# Minibinder variants against a Bradyrhizobium nucleotidyltransferase-like protein

The target was a nucleotidyltransferase-like protein from Bradyrhizobium.

Target sequence: MQAPTRNQRELGRRIDTFLKSDARGIEAHELIQRLSTVGKVGIFGGMVRDIARSGSDAFASDIDLVVEGDADDLAGLFAGGTAERNRFGGYRLDGHHVKFDVWALHNTWAIKEGLVRASGLGDLIKTTFFDWDAVVYIPLEHKLHCSADYFERIDSGVVTINLEQNPNPLGAIARTLRLLVDWEVGLSQHLADFLWQQIRAYDVNSLVRAQKYTLGHVPVKRQSIPVLHRKLSARDFFQKDFRYPRNGRAWA

Starting binder sequence: MLKEKITKKYMKKYKKLFKLDKLEDIEKLIEEFEKDMEENGIDDEDIDEGFRMFIKVVDEKLK

In silico complex, binder last:
Amino acid sequence: MQAPTRNQRELGRRIDTFLKSDARGIEAHELIQRLSTVGKVGIFGGMVRDIARSGSDAFASDIDLVVEGDADDLAGLFAGGTAERNRFGGYRLDGHHVKFDVWALHNTWAIKEGLVRASGLGDLIKTTFFDWDAVVYIPLEHKLHCSADYFERIDSGVVTINLEQNPNPLGAIARTLRLLVDWEVGLSQHLADFLWQQIRAYDVNSLVRAQKYTLGHVPVKRQSIPVLHRKLSARDFFQKDFRYPRNGRAWA
Amino acid sequence: MLKEKITKKYMKKYKKLFKLDKLEDIEKLIEEFEKDMEENGIDDEDIDEGFRMFIKVVDEKLK
Repeated sequence: MQAPTRNQRELGRRIDTFLKSDARGIEAHELIQRLSTVGKVGIFGGMVRDIARSGSDAFASDIDLVVEGDADDLAGLFAGGTAERNRFGGYRLDGHHVKFDVWALHNTWAIKEGLVRASGLGDLIKTTFFDWDAVVYIPLEHKLHCSADYFERIDSGVVTINLEQNPNPLGAIARTLRLLVDWEVGLSQHLADFLWQQIRAYDVNSLVRAQKYTLGHVPVKRQSIPVLHRKLSARDFFQKDFRYPRNGRAWA
Repeated sequence: MLKEKITKKYMKKYKKLFKLDKLEDIEKLIEEFEKDMEENGIDDEDIDEGFRMFIKVVDEKLK
């Protein structure tokens, strides 16, 4: 596991190394070159975040690719193939080493719904639920898009909400719980309040199923959800973050 | 009903532990509640309602 990257240049180098030397990265680079016949291609969110935070060996999820090009041209590229189409107009591809989600820029949910106006791939940084996901790398241009304080935010160990409106609230809850429990990341007061509200809005079984469906495991088990709710309700608003207590320490 | 008797039993214990702020004991109590419900054949949705009652106690006490 590598230390967090300090700047855009260092992150670009880590991603370029991954694309050249990792079996998953080599496969991704080949797909990116195919997609580039349709338009400019960005690697979005989770992969870039994970490489920024911990390096490529910590990255173990799917690769999200967004194409700045016409959705019909993208569809033509996959015509007659085995790519699975999702309800948002994107494509799921199973590679030998990694799975890909591919979509056209204007099919991004927040853009399609009119929440974000986009003129290019750089505008994807406005569309993420988490601020830590608000990053795009364009490998064929060696260009990174993120806020000026992105690396300070990663280094802080505290995650917050970027765009609260999202199409999958239960998925956002599940990913918040993974950040809190598995990654031991601090939640901003805004995100902690979101989590508190969502726990009260959903039945407990739905919260457990959402974790299993989204993550393949359950960071916060059914019997722990009422305890997490209590911890959130009693949180110290003078602290910059909320963290999940380890080893069953009593609350003050 | 049996589910109501079980819920009442554990809710009394929970409110006592809540005052003492012993979170580890609260987690064990809720786990015991779950097992007691399951052993008595209580349906999963009714068990979920019991978990919702634990959440409601917090809302009442910490508003």

All structures and binding effects described here were computed, not measured.

## Around target R222 and R230

The D44Y variant was expected to bind more weakly than the starting design. Binder D44, on helix 3, had formed a salt bridge with target R222 and hydrogen-bonded to target N205 through both backbone and side chain. Tyrosine lay against R222 but kept none of these polar interactions, and the ring was probably a poor exchange for them. D44 stayed.

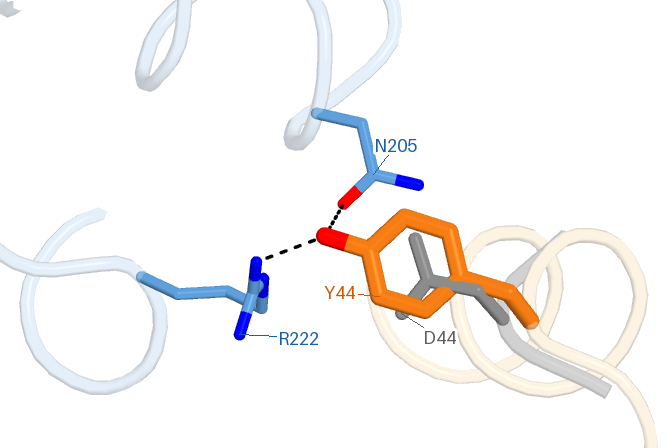
Binder mutation D44Y, with the old side chain in gray, the new one in orange, and target N205 and R222 in blue. Each close-up shows one of several predicted models, with close polar atoms joined by dashes; the description keeps to bonds found in a majority of the models.

The pair L23M/E31S, both on helix 2, was predicted to strengthen binding. Methionine rested against target R230, K231 and W251, just as leucine had, while serine only grazed target Q223, where glutamate had packed. These contacts offered no clear reason for the gain, and either mutation could have been responsible. The variant became the best design so far.

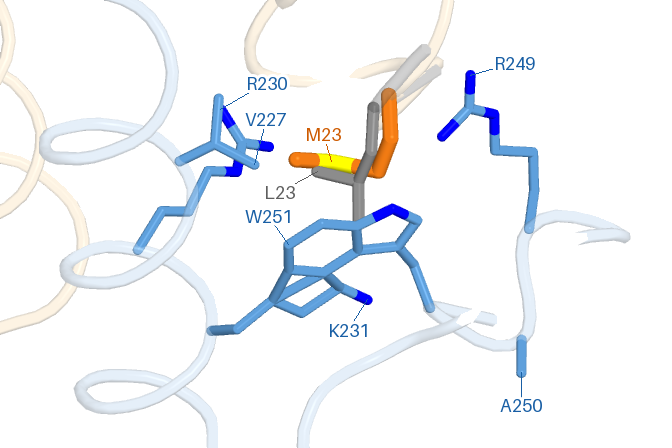
Binder mutation L23M among target V227, R230, K231 and W251.

D21Y/D44W likely made a far looser binder than the best design so far, and was dropped. Binder D21, in a loop, had formed a salt bridge with target R230, as D44 had with target R222. The variant could not be placed reliably on the target, so its contacts were unknown. Depriving both arginines of an acidic partner was a plausible cause.

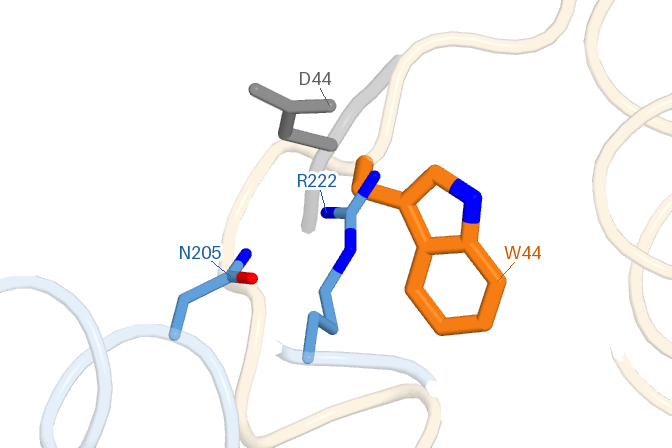
Binder mutation D44W beside target N205 and R222, with the variant laid onto the earlier design's pose.

## The surface around target P226 and H229

For F51M/D59E, the computed outcome was strongly negative, and neither mutation was kept. On binder helix 3, F51 had nestled among target V204, R222, Q223 and P226, while D59 had formed a salt bridge with target R200 and a hydrogen bond to H229. No dependable model of the new complex emerged. Both mutations look conservative, but methionine lacks the broad, rigid ring and glutamate carries its charge farther out, so either might have spoiled the fit.

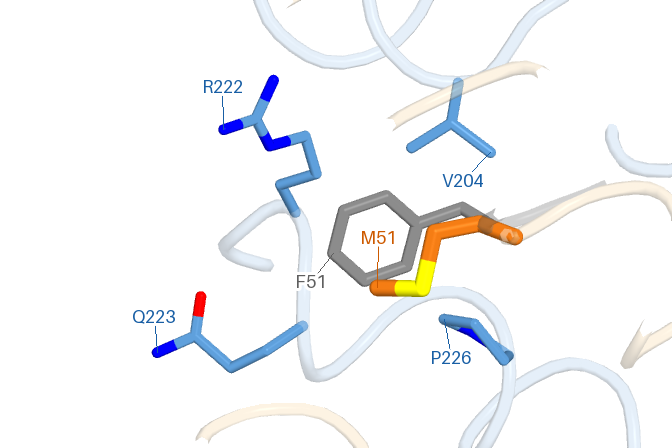
Binder mutation F51M, overlaid on the earlier design's pose, with target V204, R222, Q223 and P226.

With E27M/I55V, the binder was predicted to hold the target far less firmly. Binder E27 had leaned on target V227, and binder I55 on target P226 and H229. The variant's position was uncertain, leaving two untested explanations: the shorter valine may have left a gap, or helix 2 may have needed a polar residue at position 27. The pair was set aside.

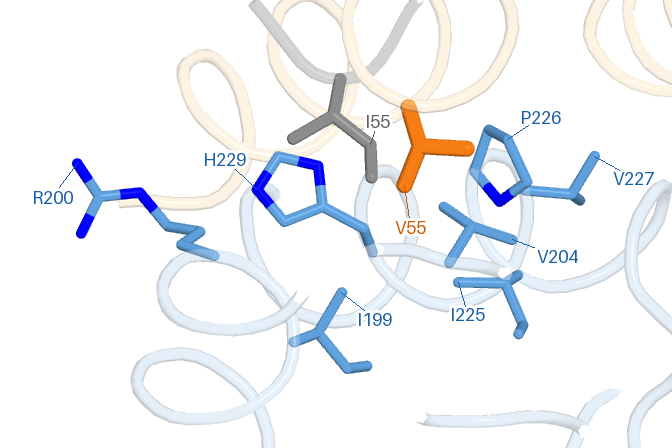
Binder mutation I55V, placed in the earlier design's pose, near target I199, P226 and H229.

The expected effect of V58F on affinity was severely detrimental. Binder V58 had fitted against target H229 and R230, and with phenylalanine there the binder had no well-defined placement. This single mutation suggested that the space between helix 3 and the target helix was too tight for an aromatic ring. Valine was retained.

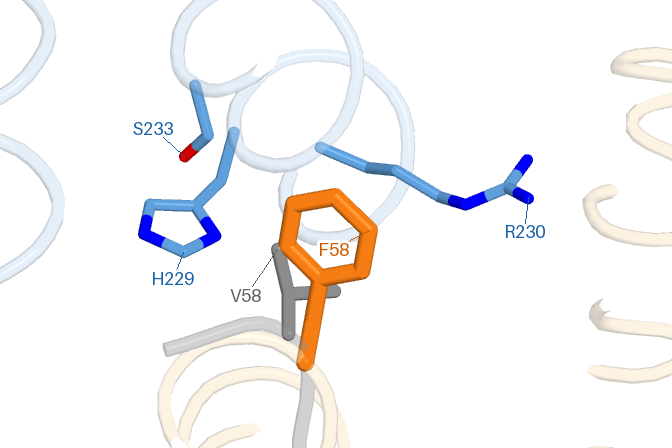
Binder mutation V58F next to target H229, R230 and S233.

The I26A/I55L variant was expected to bind more weakly than the best design so far. Binder I26 had packed against target R230, whereas alanine only brushed target V227. Leucine at binder position 55 kept target P226 and H229 and also reached I199, and binder E27 gained a hydrogen bond to target S224. However, binder V58 lost its packing against H229 and R230, and the backbone of binder D44 lost its hydrogen bond to target N205. Helix 3 may have sat less well overall, and neither mutation went forward.

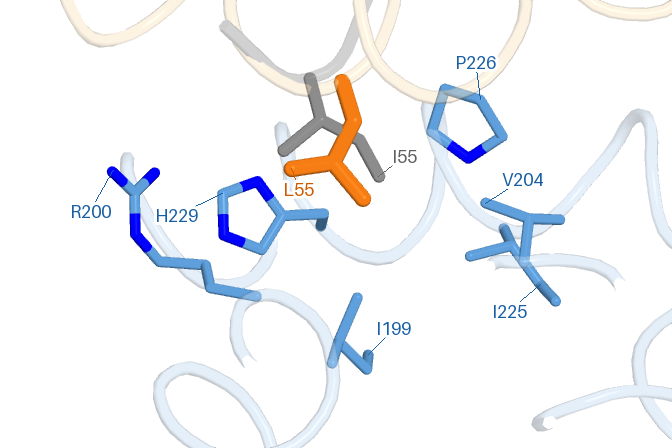
Binder mutation I55L with target I199, P226, H229 and their neighbors.

## Contacts with target Q223 and the stretch around R200

In the calculations, I30L strengthened binding, and it joined the best design so far. Leucine, on binder helix 2, touched the same target residues as isoleucine, Q223 and P226. Along that helix, E27 gained packing and a hydrogen bond with target S224, and E24 came against target A250. Leucine branches farther from the backbone and suits a helix better, which may have let helix 2 settle more comfortably.

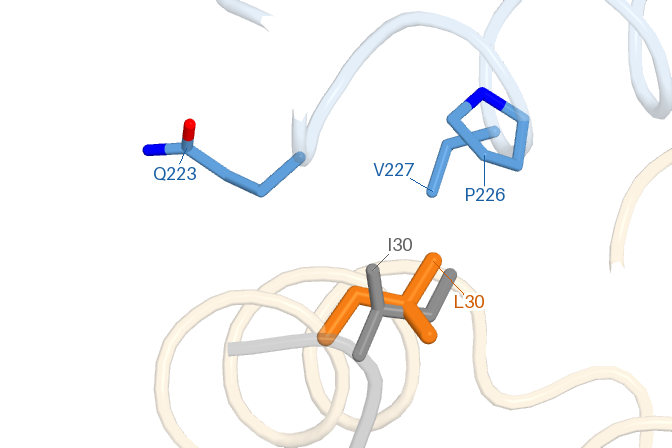
Binder mutation I30L facing target Q223, P226 and V227.

E34R/D59S gave what was predicted to be a much looser binder, and was discarded. Binder E34 had formed a salt bridge with target R222, and binder D59 had engaged target R200 and H229. The new contacts could not be modelled with confidence. Arginine would bring a positive charge toward R222 and serine would offer no charge to R200, so both were plausibly at odds with this basic surface.

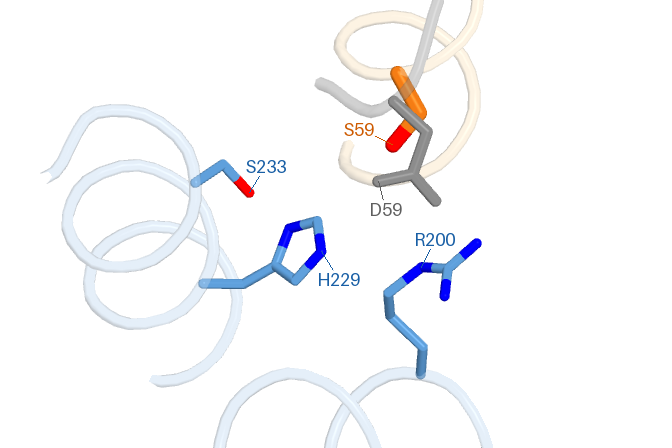
Binder mutation D59S, superimposed on the earlier design's pose, with target R200, H229 and S233.

Computed against the best design so far, R52V came out negative for binding. From helix 3, binder R52 had hydrogen-bonded to the backbone of target I199, R200 and Y202, where a target helix ends, and packed against R200 and V204. Valine touched only target D203. Exposed carbonyls at a helix end suit a long, positively charged donor, a role valine cannot fill, which probably explained the loss. R52 stayed.

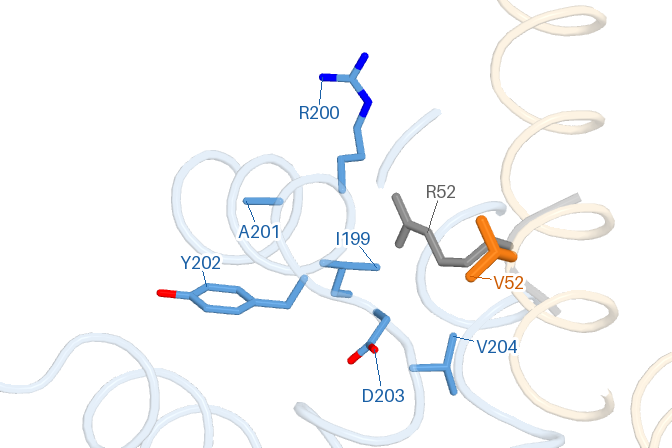
Binder mutation R52V beside the target stretch from I199 to V204.

With L30V, the modelled binder held the target less firmly, so leucine remained. Valine still met target Q223 but no longer reached P226. Binder I26 gained contact with target R230, while binder E24 and R52 lost contact with target A250 and V204, respectively. Leucine had now outranked both beta-branched residues here, consistent with a preference for its reach and shape.

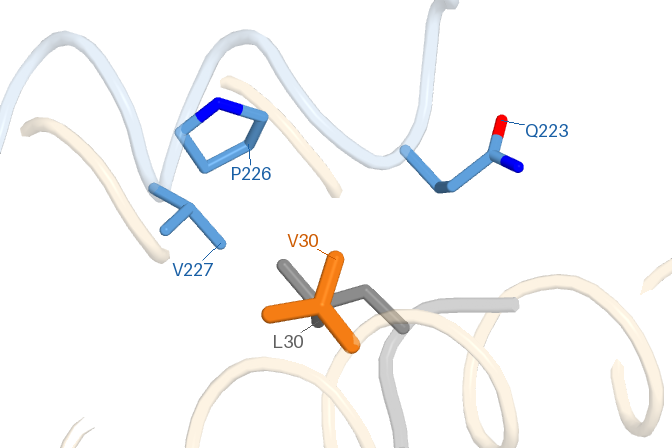
Binder mutation L30V opposite target Q223, P226 and V227.

## The rim and center of the interface

The predicted effect of D25E on affinity was beneficial, and it was carried forward. Neither residue at this helix 2 position made steady contact with the target. Nearby, binder I26 picked up target V227 and binder E27 shifted from V227 to target W251, while binder E24 and R52 lost their packing against target A250 and R200, respectively. These exchanges did not clearly explain the gain, although glutamate's greater preference for helices may have helped.

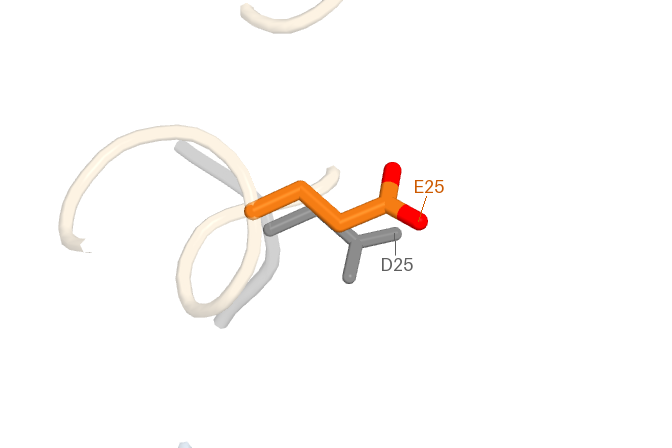
Binder mutation D25E, with no target residue close enough to be drawn.

The L30P/F51Y variant was expected to bind far more weakly than the best design so far, and was not kept. Binder L30 and F51 had both lain against target Q223 and P226, with F51 also meeting V204 and R222. There was no trustworthy structure for the variant. Proline could have disrupted helix 2, and tyrosine could have pushed a hydroxyl into a closely packed site, but their effects could not be separated.

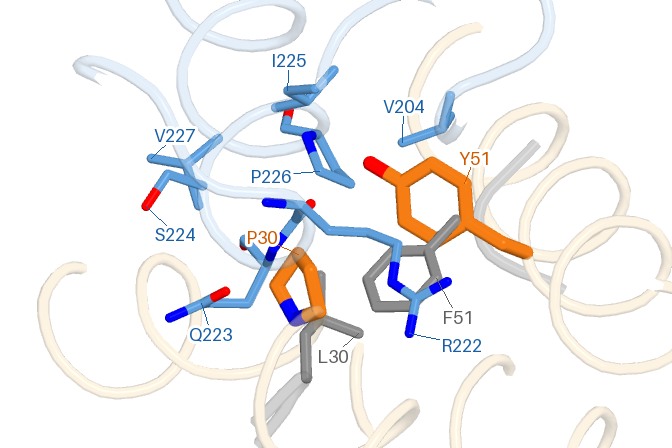
Binder mutations L30P/F51Y, laid onto the earlier design's pose, with target V204, R222, Q223 and P226.

Y14F/M23L was predicted to strengthen binding and became the best design so far. Binder Y14, on helix 1, had only skimmed target P226, and phenylalanine made no lasting contact. Leucine, back at binder position 23, kept methionine's contacts with target V227, K231 and W251 but not R230. Elsewhere, binder S31, R52 and V58 gained packing against target Q223, R200 and R230, respectively. The binder may have seated itself better, though neither mutation could be credited alone.

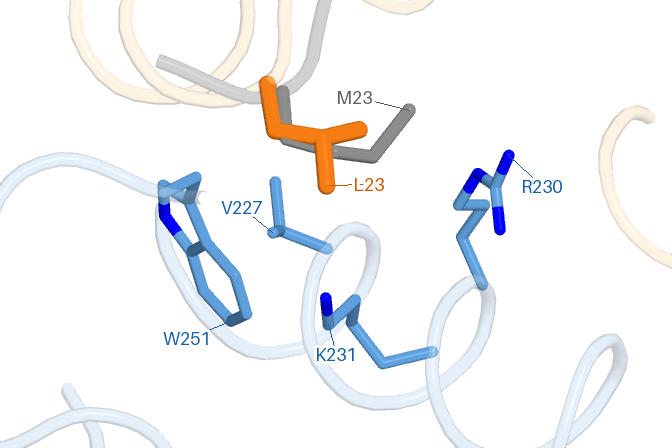
Binder mutation M23L among target V227, R230, K231 and W251.

F51N/L62Q was, by prediction, a far looser binder, and was rejected. Asparagine at binder position 51 kept target V204 but lost the ring's contacts with R222, Q223 and P226. Binder L62 had rested on target S233, whereas glutamine found no steady partner, and binder D44 also lost a hydrogen bond to target N205. Trading hydrophobic packing for polar side chains probably loosened helix 3.

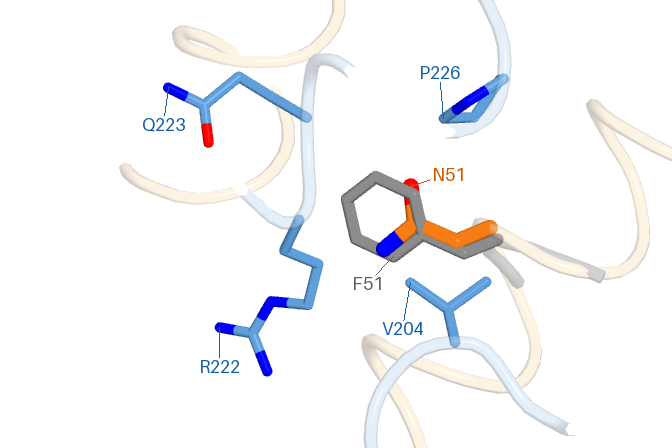
Binder mutation F51N with target V204, R222, Q223 and P226.

## The whole interface

The best design overall was the one produced by Y14F/M23L. It differed from the start by Y14F/D25E/I30L/E31S, had a confidently modelled interface, and was predicted to bind far better.

Final binder sequence: MLKEKITKKYMKKFKKLFKLDKLEEIEKLLSEFEKDMEENGIDDEDIDEGFRMFIKVVDEKLK

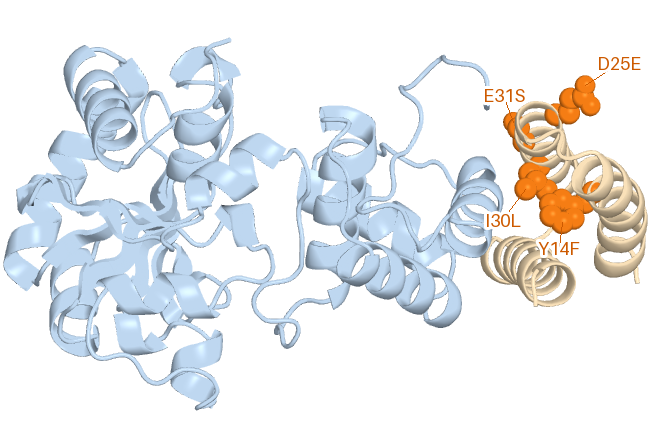
The final complex, with the target in pale blue, the binder in pale orange, and side chains that differ from the start as orange spheres.

The predictions favored closely fitted hydrophobic side chains along the target helix running from R222 to S233. On the binder, that meant leucine at 30, phenylalanine at 51 and isoleucine at 55 around target P226, with a compact valine at 58. Every variant that replaced F51 or I55 fared worse, although each also carried a second mutation.

Around this center, the favored designs kept binder E34, E38 and D44 facing target R222, binder D21 facing target R230, and binder D59 facing target R200. Binder R52 and D48 added hydrogen bonds to the target backbone, and away from the contact surface glutamate was preferred to aspartate at binder position 25.

The clearest things to avoid in the binder were a bulky ring at 58, an aromatic in place of the acid at 44, and short beta-branched side chains at 30 or 52. On the less direct evidence of paired mutations, the predictions also argued against proline within helix 2 and against removing or reversing the charges that face the target's arginines.